Minibinder variants against a Bacillaceae CYTH domain-containing protein

The binder covers a patch of strands and neighbouring loops on a CYTH domain-containing protein from Bacillaceae, a surface that mixes charged, aromatic and aliphatic side chains. It is a minibinder of 66 residues, with two helices and three strands.

Target sequence: MDILQFSNEELSIELILDGYHKEKGFSADADLTIRLKTSTLNFYCHSGPYYVRASSLRRFHKELVKLTGTGWLNRKTTASFSDDSGELMLTFSEIDENYAVEIELTQHLHEQRYTATHALSLECVKDCKEQIGTFLQVMK

Starting binder sequence: MEERVRRTLEFVRDVLRRNRMDVDVLERAGRELGMRIRVIRRAGNKVLVIVAFKGSDERLVLIVEV

Folding the sequences together gives this model.
């Protein structure tokens, strides 16, 4: 089940749900197990598993709403998402109506890090927001 | 908080050392003490773990060298 899937000429990103767990007594928050598939013209990565609290994904969605919103809502210039270990980070950003996504993958035990930044249209960012919002509604 | 981190790190290391890196033994031992321990990665004698505590939203992320 996909949490998020999009592609353009430069970039493909897919966040995949592999597991959902909620254990009484440890937290009211659910734990998600996810995978990342990402590719560019010269690079392909399939990585994970990553462990994420449902609240972190909910917060990310709220930040995306503020990043793409208009009107009286308190706007933001970034929206970011990270797994519990800090090995996966996605950051959507806006500067003067130009949007981008930064992907950072870290392998703590091998002291390796990959980072890439790609331009996105506002329409693409809004689509990501909608997909995550739909996913969060289904997971209720 | 610093003391809990130290004790948790020592617990994980000691259980893995005594049990030949058996993750299932670690997980069972942790649950008996109110901890849910998840080994996320292993590279040689190092492990990356996430620890959740019963009755708390607190999580620890540890790199443990066994």
């Amino acid at each position: 089940m996909d949490i998020l899937q999009f592609s353009n000429e430069e970039l493909s990103i897919e966040l995949i749900l592999d597991g959902y767990h909620k254990e009484k007594g440890f937290s009211a928050d659910a734990d998600l197990t996810i995978r990342l598939k990402t590719s560019t013209l010269n690079f392909y990565c399939h990585s994970g598993p990553y462990y994420v609290r449902a609240s972190s994904l909910r917060r990310f969605h709220k930040e995306l709403v503020k990043l793409t919103g208009t009107g009286w809502l308190n706007r933001k210039t970034t929206a970011s998402f990270s797994d519990d270990s800090g090995e996966l980070m996605l950051t959507f950003s806006e500067i003067d109506e130009n949007y981008a996504v930064e992907i950072e993958l870290t392998q703590h035990l091998h002291e390796q890090r990959y980072t890439a930044t790609h331009a996105l249209s506002l329409e693409c960012v809004k689509d990501c927001k909608e997909q995550i919002g739909t996913f969060l509604q289904v997971m209720k | 908080m610093e003391e809990r981190v130290r004790r948790t790190l020592e617990f994980v290391r000691d259980v893995l050392r005594r049990n030949r890196m058996d993750v299932d033994v670690l997980e069972r031992a942790g649950r008996e003490l109110g901890m849910r321990i998840r080994v996320i990665r292993r590279a040689g004698n190092k492990v990356l773990v996430i620890v959740a505590f019963k009755g708390s939203d607190e999580r620890l992320v540890l790199i443990v060298e066994v």

All structures here are computed predictions, and the outcomes come from assessing their interfaces, with nothing measured. Mutations always refer to the binder. Each design is built on and compared with the working design, the best so far, which is initially the starting sequence.

R36Y+G55L changes a strand arginine that forms salt bridges with target E23 and D31 and lies against F26, and a loop glycine whose backbone hydrogen-bonds to that of target G25. The prediction flags a possible large loss of affinity. No reliable bound arrangement emerges. Tyrosine cannot replace the charge, and leucine may strain the loop, but the two effects cannot be separated.

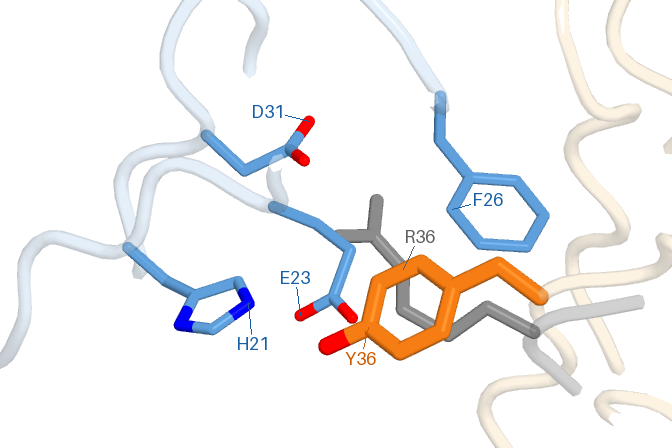
R36Y near target H21, E23, F26 and D31, with the old side chain gray, the new one orange and target residues blue. Throughout, dashed lines are the polar contacts of just the one model drawn; the description keeps to bonds found in a majority of the models.

R36Y+R42V+K54I+R59E alters R36 again, along with R42, which grazes target L109, K54, which rests on target F26, and R59, which pairs with target D31 and D84. Once these are introduced, the predicted interaction weakens sharply. The binder's placement becomes uncertain, plausibly because positive charges disappear and a glutamate arrives beside target acids.

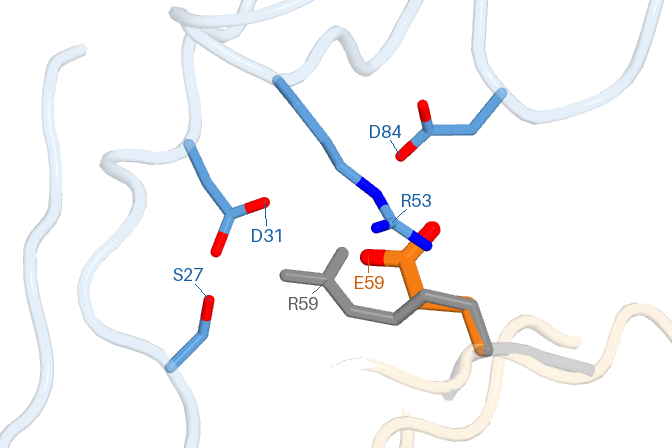
R59E, overlaid on the earlier design's pose, with target S27, D31, R53 and D84.

In R41G+E58D, the strand residue R41 starts out hydrogen-bonded to the target's P49 backbone, paired with E87 and lying against L109, while loop residue E58 only brushes target R53. If we introduce both, we expect looser binding. G41 hardly reaches target L109, D58 stays marginal, and binder L48 loses target E87 and H108, although I50 gains target Y51. Losing the long arginine is the likelier cause.

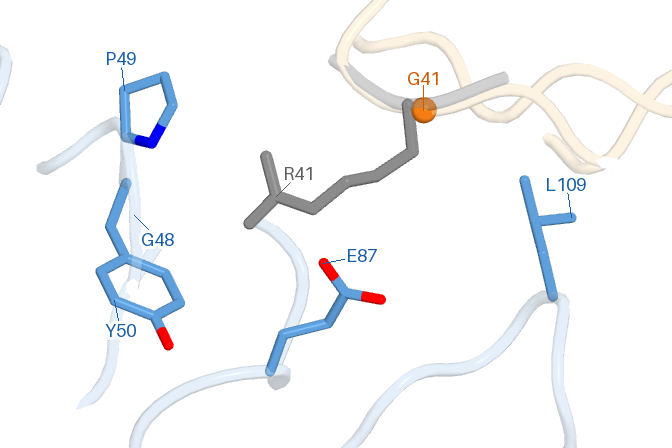
R41G with target G48, P49, Y50, E87 and L109.

D22N+I50L combines a loop position without steady target contact and a second-strand isoleucine that just reaches target Y51, D84 and S85. The computed call is better, and both mutations enter the working design. L50 now sits against target D84. Leucine branches farther from the backbone and may fit this spot more closely, though N22 could also contribute.

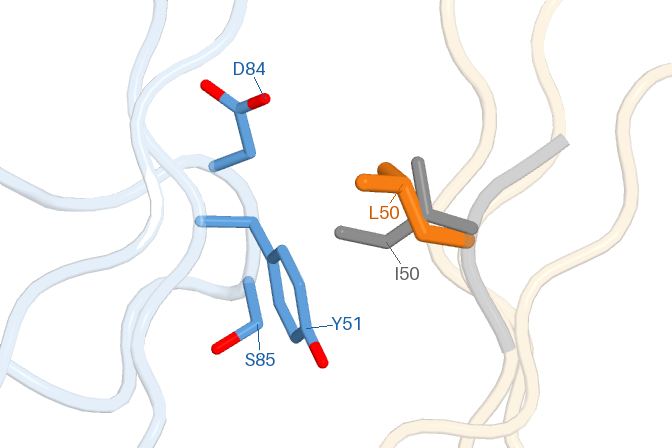
I50L with target Y51, D84 and S85.

I40K+G55L replaces the first-strand isoleucine resting on target Y51 and the glycine bonded to target G25. Predicted target binding is greatly diminished in this mutant. There is no dependable complex to inspect, but either a charge at a hydrophobic contact or a less flexible loop could be responsible.

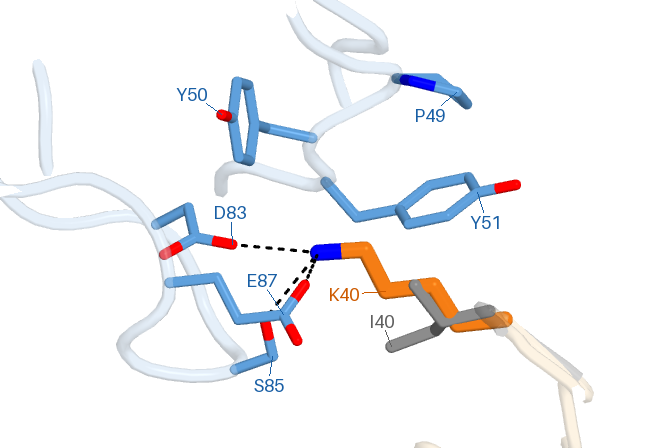
I40K with target P49, Y50, Y51, D83, S85 and E87.

R31Y+F53Y changes a second-helix arginine paired with target E23 and a strand phenylalanine that skims target G25 and F26. The prediction flags a possible affinity gain, and both are carried forward. Y31 hydrogen-bonds to target E23, while Y53 remains peripheral. A neutral partner for that acid seems sufficient here, but the contacts do not explain the gain.

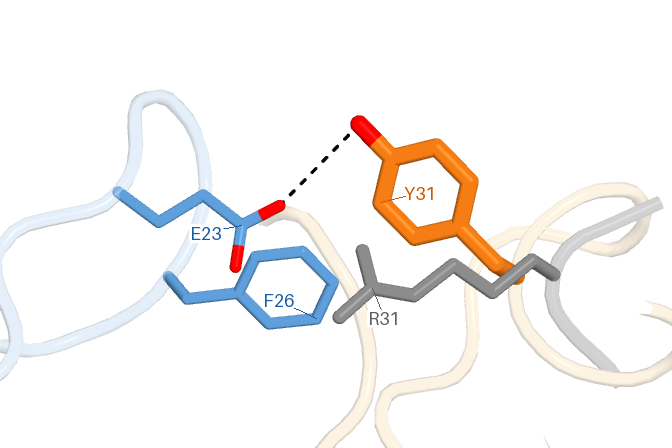
R31Y with target E23 and F26.

R38F+R41F puts aromatic rings on the first strand, where R38 pairs with target D29 and lies on Y51, and R41 engages target P49, E87 and L109. With both in place, the modelled interaction is much weaker. The binder finds no convincing position, perhaps because phenylalanine offers packing but neither salt bridges nor side-chain hydrogen bonds.

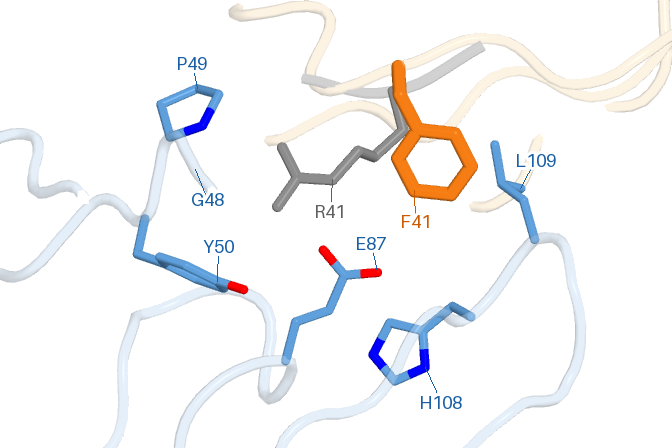
R41F, overlaid on the earlier design's pose, with target P49, E87 and L109.

G34N+L48F affects a loop glycine at the edge of target F26 and a strand leucine nestled against target E87, H108 and L109. If we make these changes, we expect far looser binding. The bound structure is too uncertain to read. The larger ring may crowd the leucine's site, or the loop may depend on glycine's flexibility.

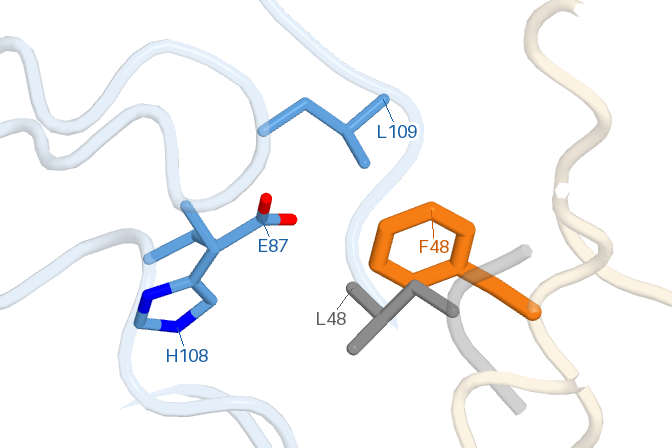
L48F with target E87, H108 and L109.

Y31R+L33E+A52E+V61T changes Y31, bonded to target E23, L33, which has no steady contact, and strand residues A52 and V61, which touch target F26 and S85 respectively. The computed call is worse. R31 regains its salt bridge, and E52 and T61 keep their packing, but E52 lies near target D29. Repulsion between those acids is one plausible cause.

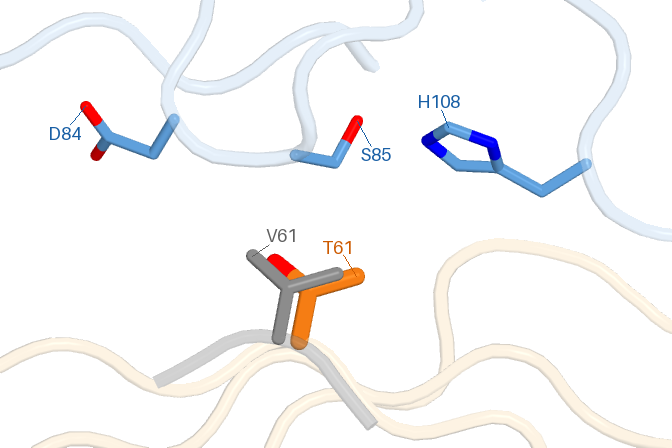
V61T with target D84, S85 and H108.

E2S+V5A+Y53F+V61P alters two N-terminal positions without steady contacts, the tyrosine skimming target G25 and F26, and the third-strand valine on target S85. Predicted target binding is enhanced, and this mutant becomes the working design. P61 keeps the S85 contact, and the other three remain marginal or out of contact. Nearby, binder D57 settles against target S27, while R59 hydrogen-bonds to that serine's backbone and side chain and no longer has its charge close to target R53. Proline may steady this loop, though no design isolates it.

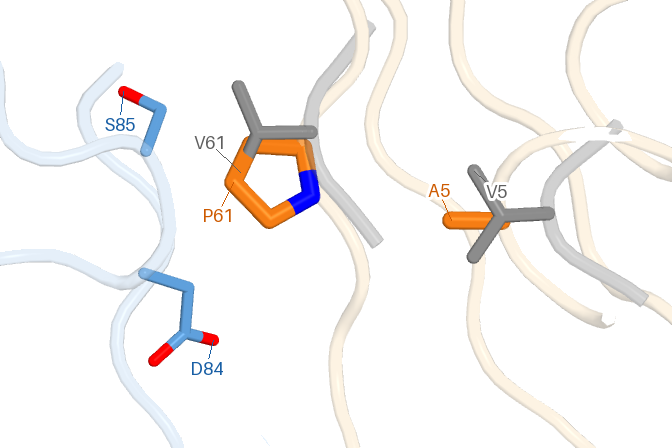
V61P and V5A, with target D84 and S85.

R36M+R38V+K46A+F53I replaces R36, now paired with target E23 and D29, and R38, also paired with D29. K46 only grazes target L109, as F53 does target G25 and F26. The prediction flags a possible steep drop in affinity. No trustworthy placement results, and the loss of both arginines facing the acids is the most likely reason.

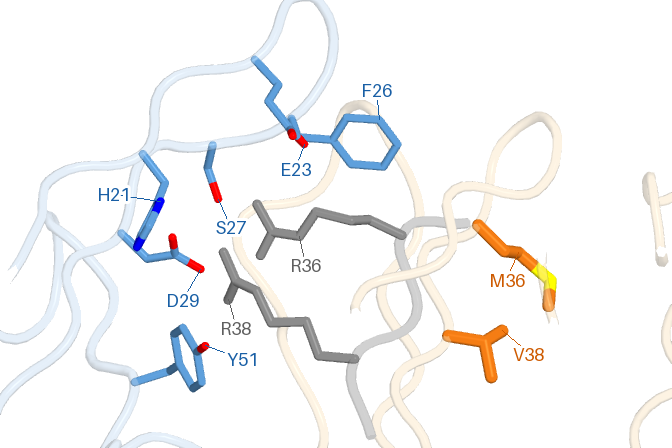
R36M and R38V, overlaid on the earlier design's pose, with target E23, F26, D29 and Y51.

K54R+P61N exchanges the loop lysine on target G25 and F26 and the proline on target S85. Once these are introduced, the predicted interaction weakens. Both new residues keep those contacts, and N61 adds a hydrogen bond to the target's D84 backbone. Despite some added packing elsewhere, binder R36 loses its salt bridge to target E23, and D57 loses its bridge to target R53 and its packing against S27. These indirect losses may outweigh the gains.

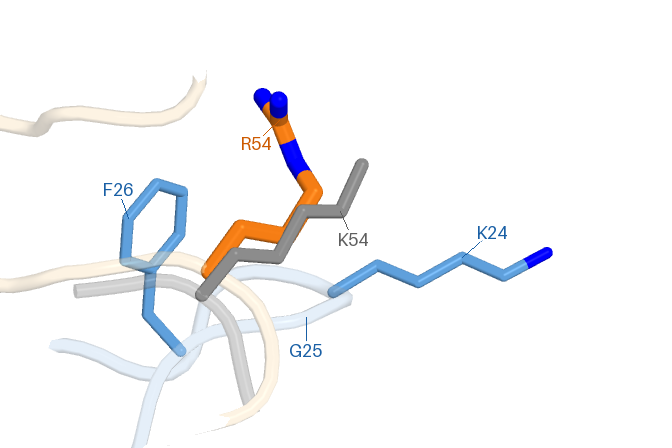
K54R with target K24, G25 and F26.

Y31F+M35I+L50F+S56Y changes Y31, now resting on target F26, and L50, set against target Y51 and D84. M35 and S56 lightly touch target F26 and S27 respectively. If we introduce all four, we expect much looser binding. The complex cannot be modelled with confidence, so crowding by the rings at binder positions 50 or 56 is only a guess.

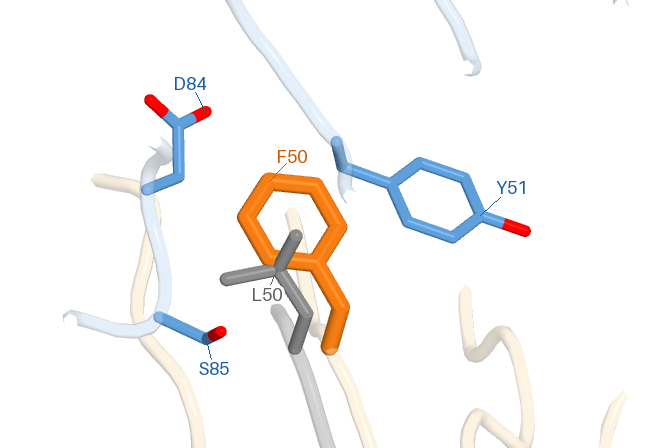
L50F with target Y51, D84 and S85.

G34L+I40H+R41V+G55Q replaces the loop glycines beside target F26 and G25, the isoleucine on target Y51, and the arginine engaging target P49, E87 and L109. The computed call is far worse. No clear binding mode remains, probably because several separate contacts are disturbed together.

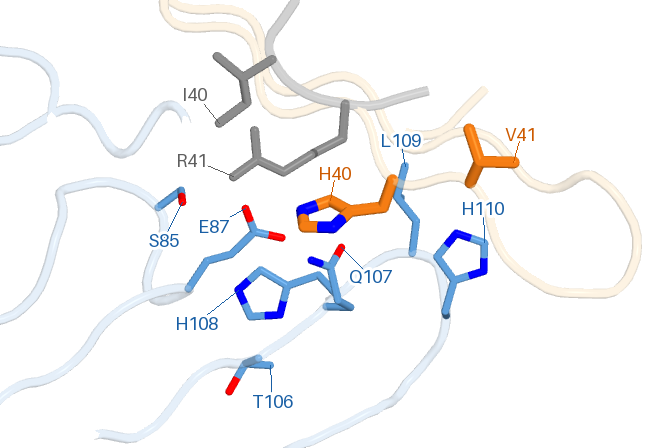
R41V and I40H, overlaid on the earlier design's pose, with target S85, E87, H108 and L109.

R36Q+R38F neutralises the arginines that between them pair with target E23 and D29 and lie on F26 and Y51. Predicted target binding is strongly diminished in this mutant. Q36 still touches target E23 and F26, and F38 touches target Y51, but their salt bridges are gone and some packing elsewhere loosens. Binder R59 picks up target D31, apparently too little to compensate. This suggests that packing alone cannot replace the pair's charge.

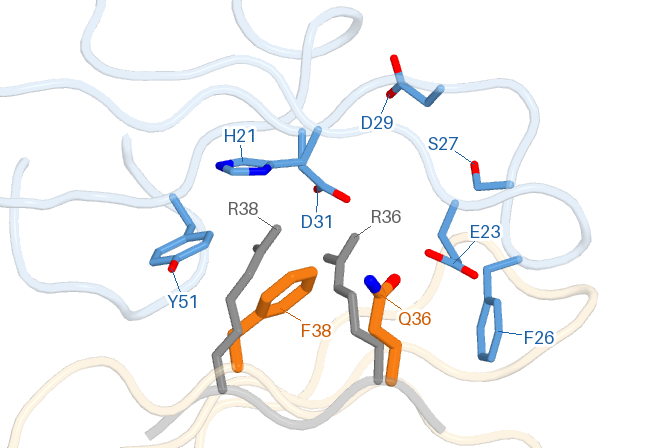
R36Q and R38F with target E23, F26, D29, D31 and Y51.

K54L+R59D changes the lysine on target G25 and F26 and the loop arginine that bonds to target S27 and pairs with D29 and D84. With these in place, the modelled interaction weakens greatly. L54 keeps its packing. D59 forms a salt bridge with target R53 but sits near target D31 and D84, and binder R36 and R38 both lose target D29. Reversing the charge amid these acids is the probable cause.

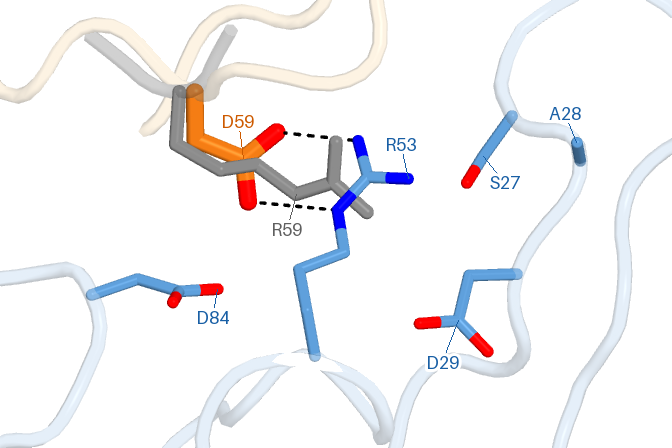
R59D with target S27, A28, D29, R53 and D84.

L48N+R59Y replaces that same arginine and the leucine against target E87 and L109. If we introduce both, we expect looser binding. N48 hydrogen-bonds to target E87 and still touches L109, while Y59 lies across target S27, D29, R53 and D84 and hydrogen-bonds to D29. Binder R41 loses its bonds to target P49 and E87. The new neutral contacts seem a poor exchange for the lost salt bridges.

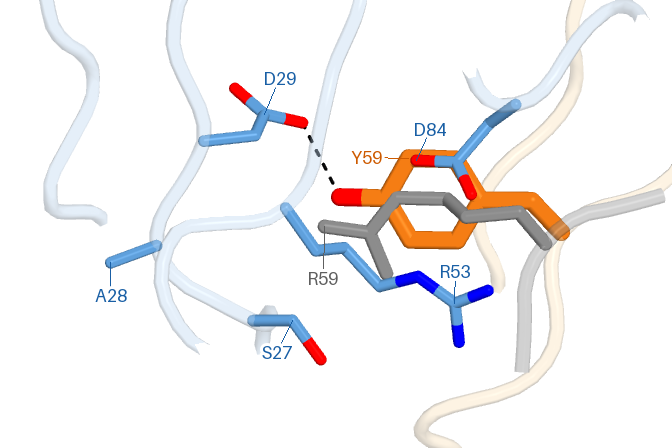
R59Y with target S27, A28, D29, R53 and D84.

The best design overall is the one produced by E2S+V5A+Y53F+V61P. Relative to the start it carries E2S+V5A+D22N+R31Y+I50L+V61P, with position 53 back to phenylalanine. It is predicted to bind far better than the start, with a confidently modelled interface.

Final binder sequence: MSERARRTLEFVRDVLRRNRMNVDVLERAGYELGMRIRVIRRAGNKVLVLVAFKGSDERLPLIVEV

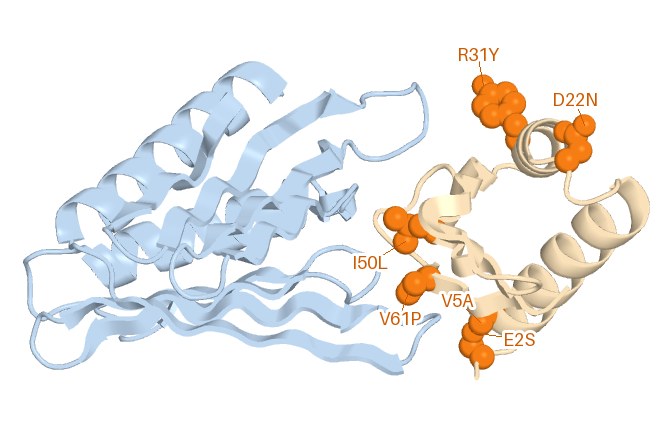
The whole final complex, with the target pale blue, the binder pale orange and side chains that differ from the start as orange spheres.

The predictions favor a binder that meets this target's acids with arginines: R36 for target E23 and D29, R38 for D29, R41 for E87, and R59 for D29 and D84. Each also packs against the target. Around them, the favored designs keep moderately sized aliphatic residues, with binder I40 and L50 on target Y51, and A43, L48 and I63 on target L109. Binder Y31 and K54 cover target F26, G55 bonds to the target's G25 backbone, D57 engages target S27 and R53, and P61 rests on target S85.

The predictions disfavor neutralising those four arginines, adding acids at binder positions 52 or 59, placing aromatic rings at 48 or 50, making 40 polar, and replacing the glycines at 34 and 55. Because every design changes several residues, these preferences are inferred from combinations. The most consistent is to keep positive charge on the strand and loop residues that face the target's acids.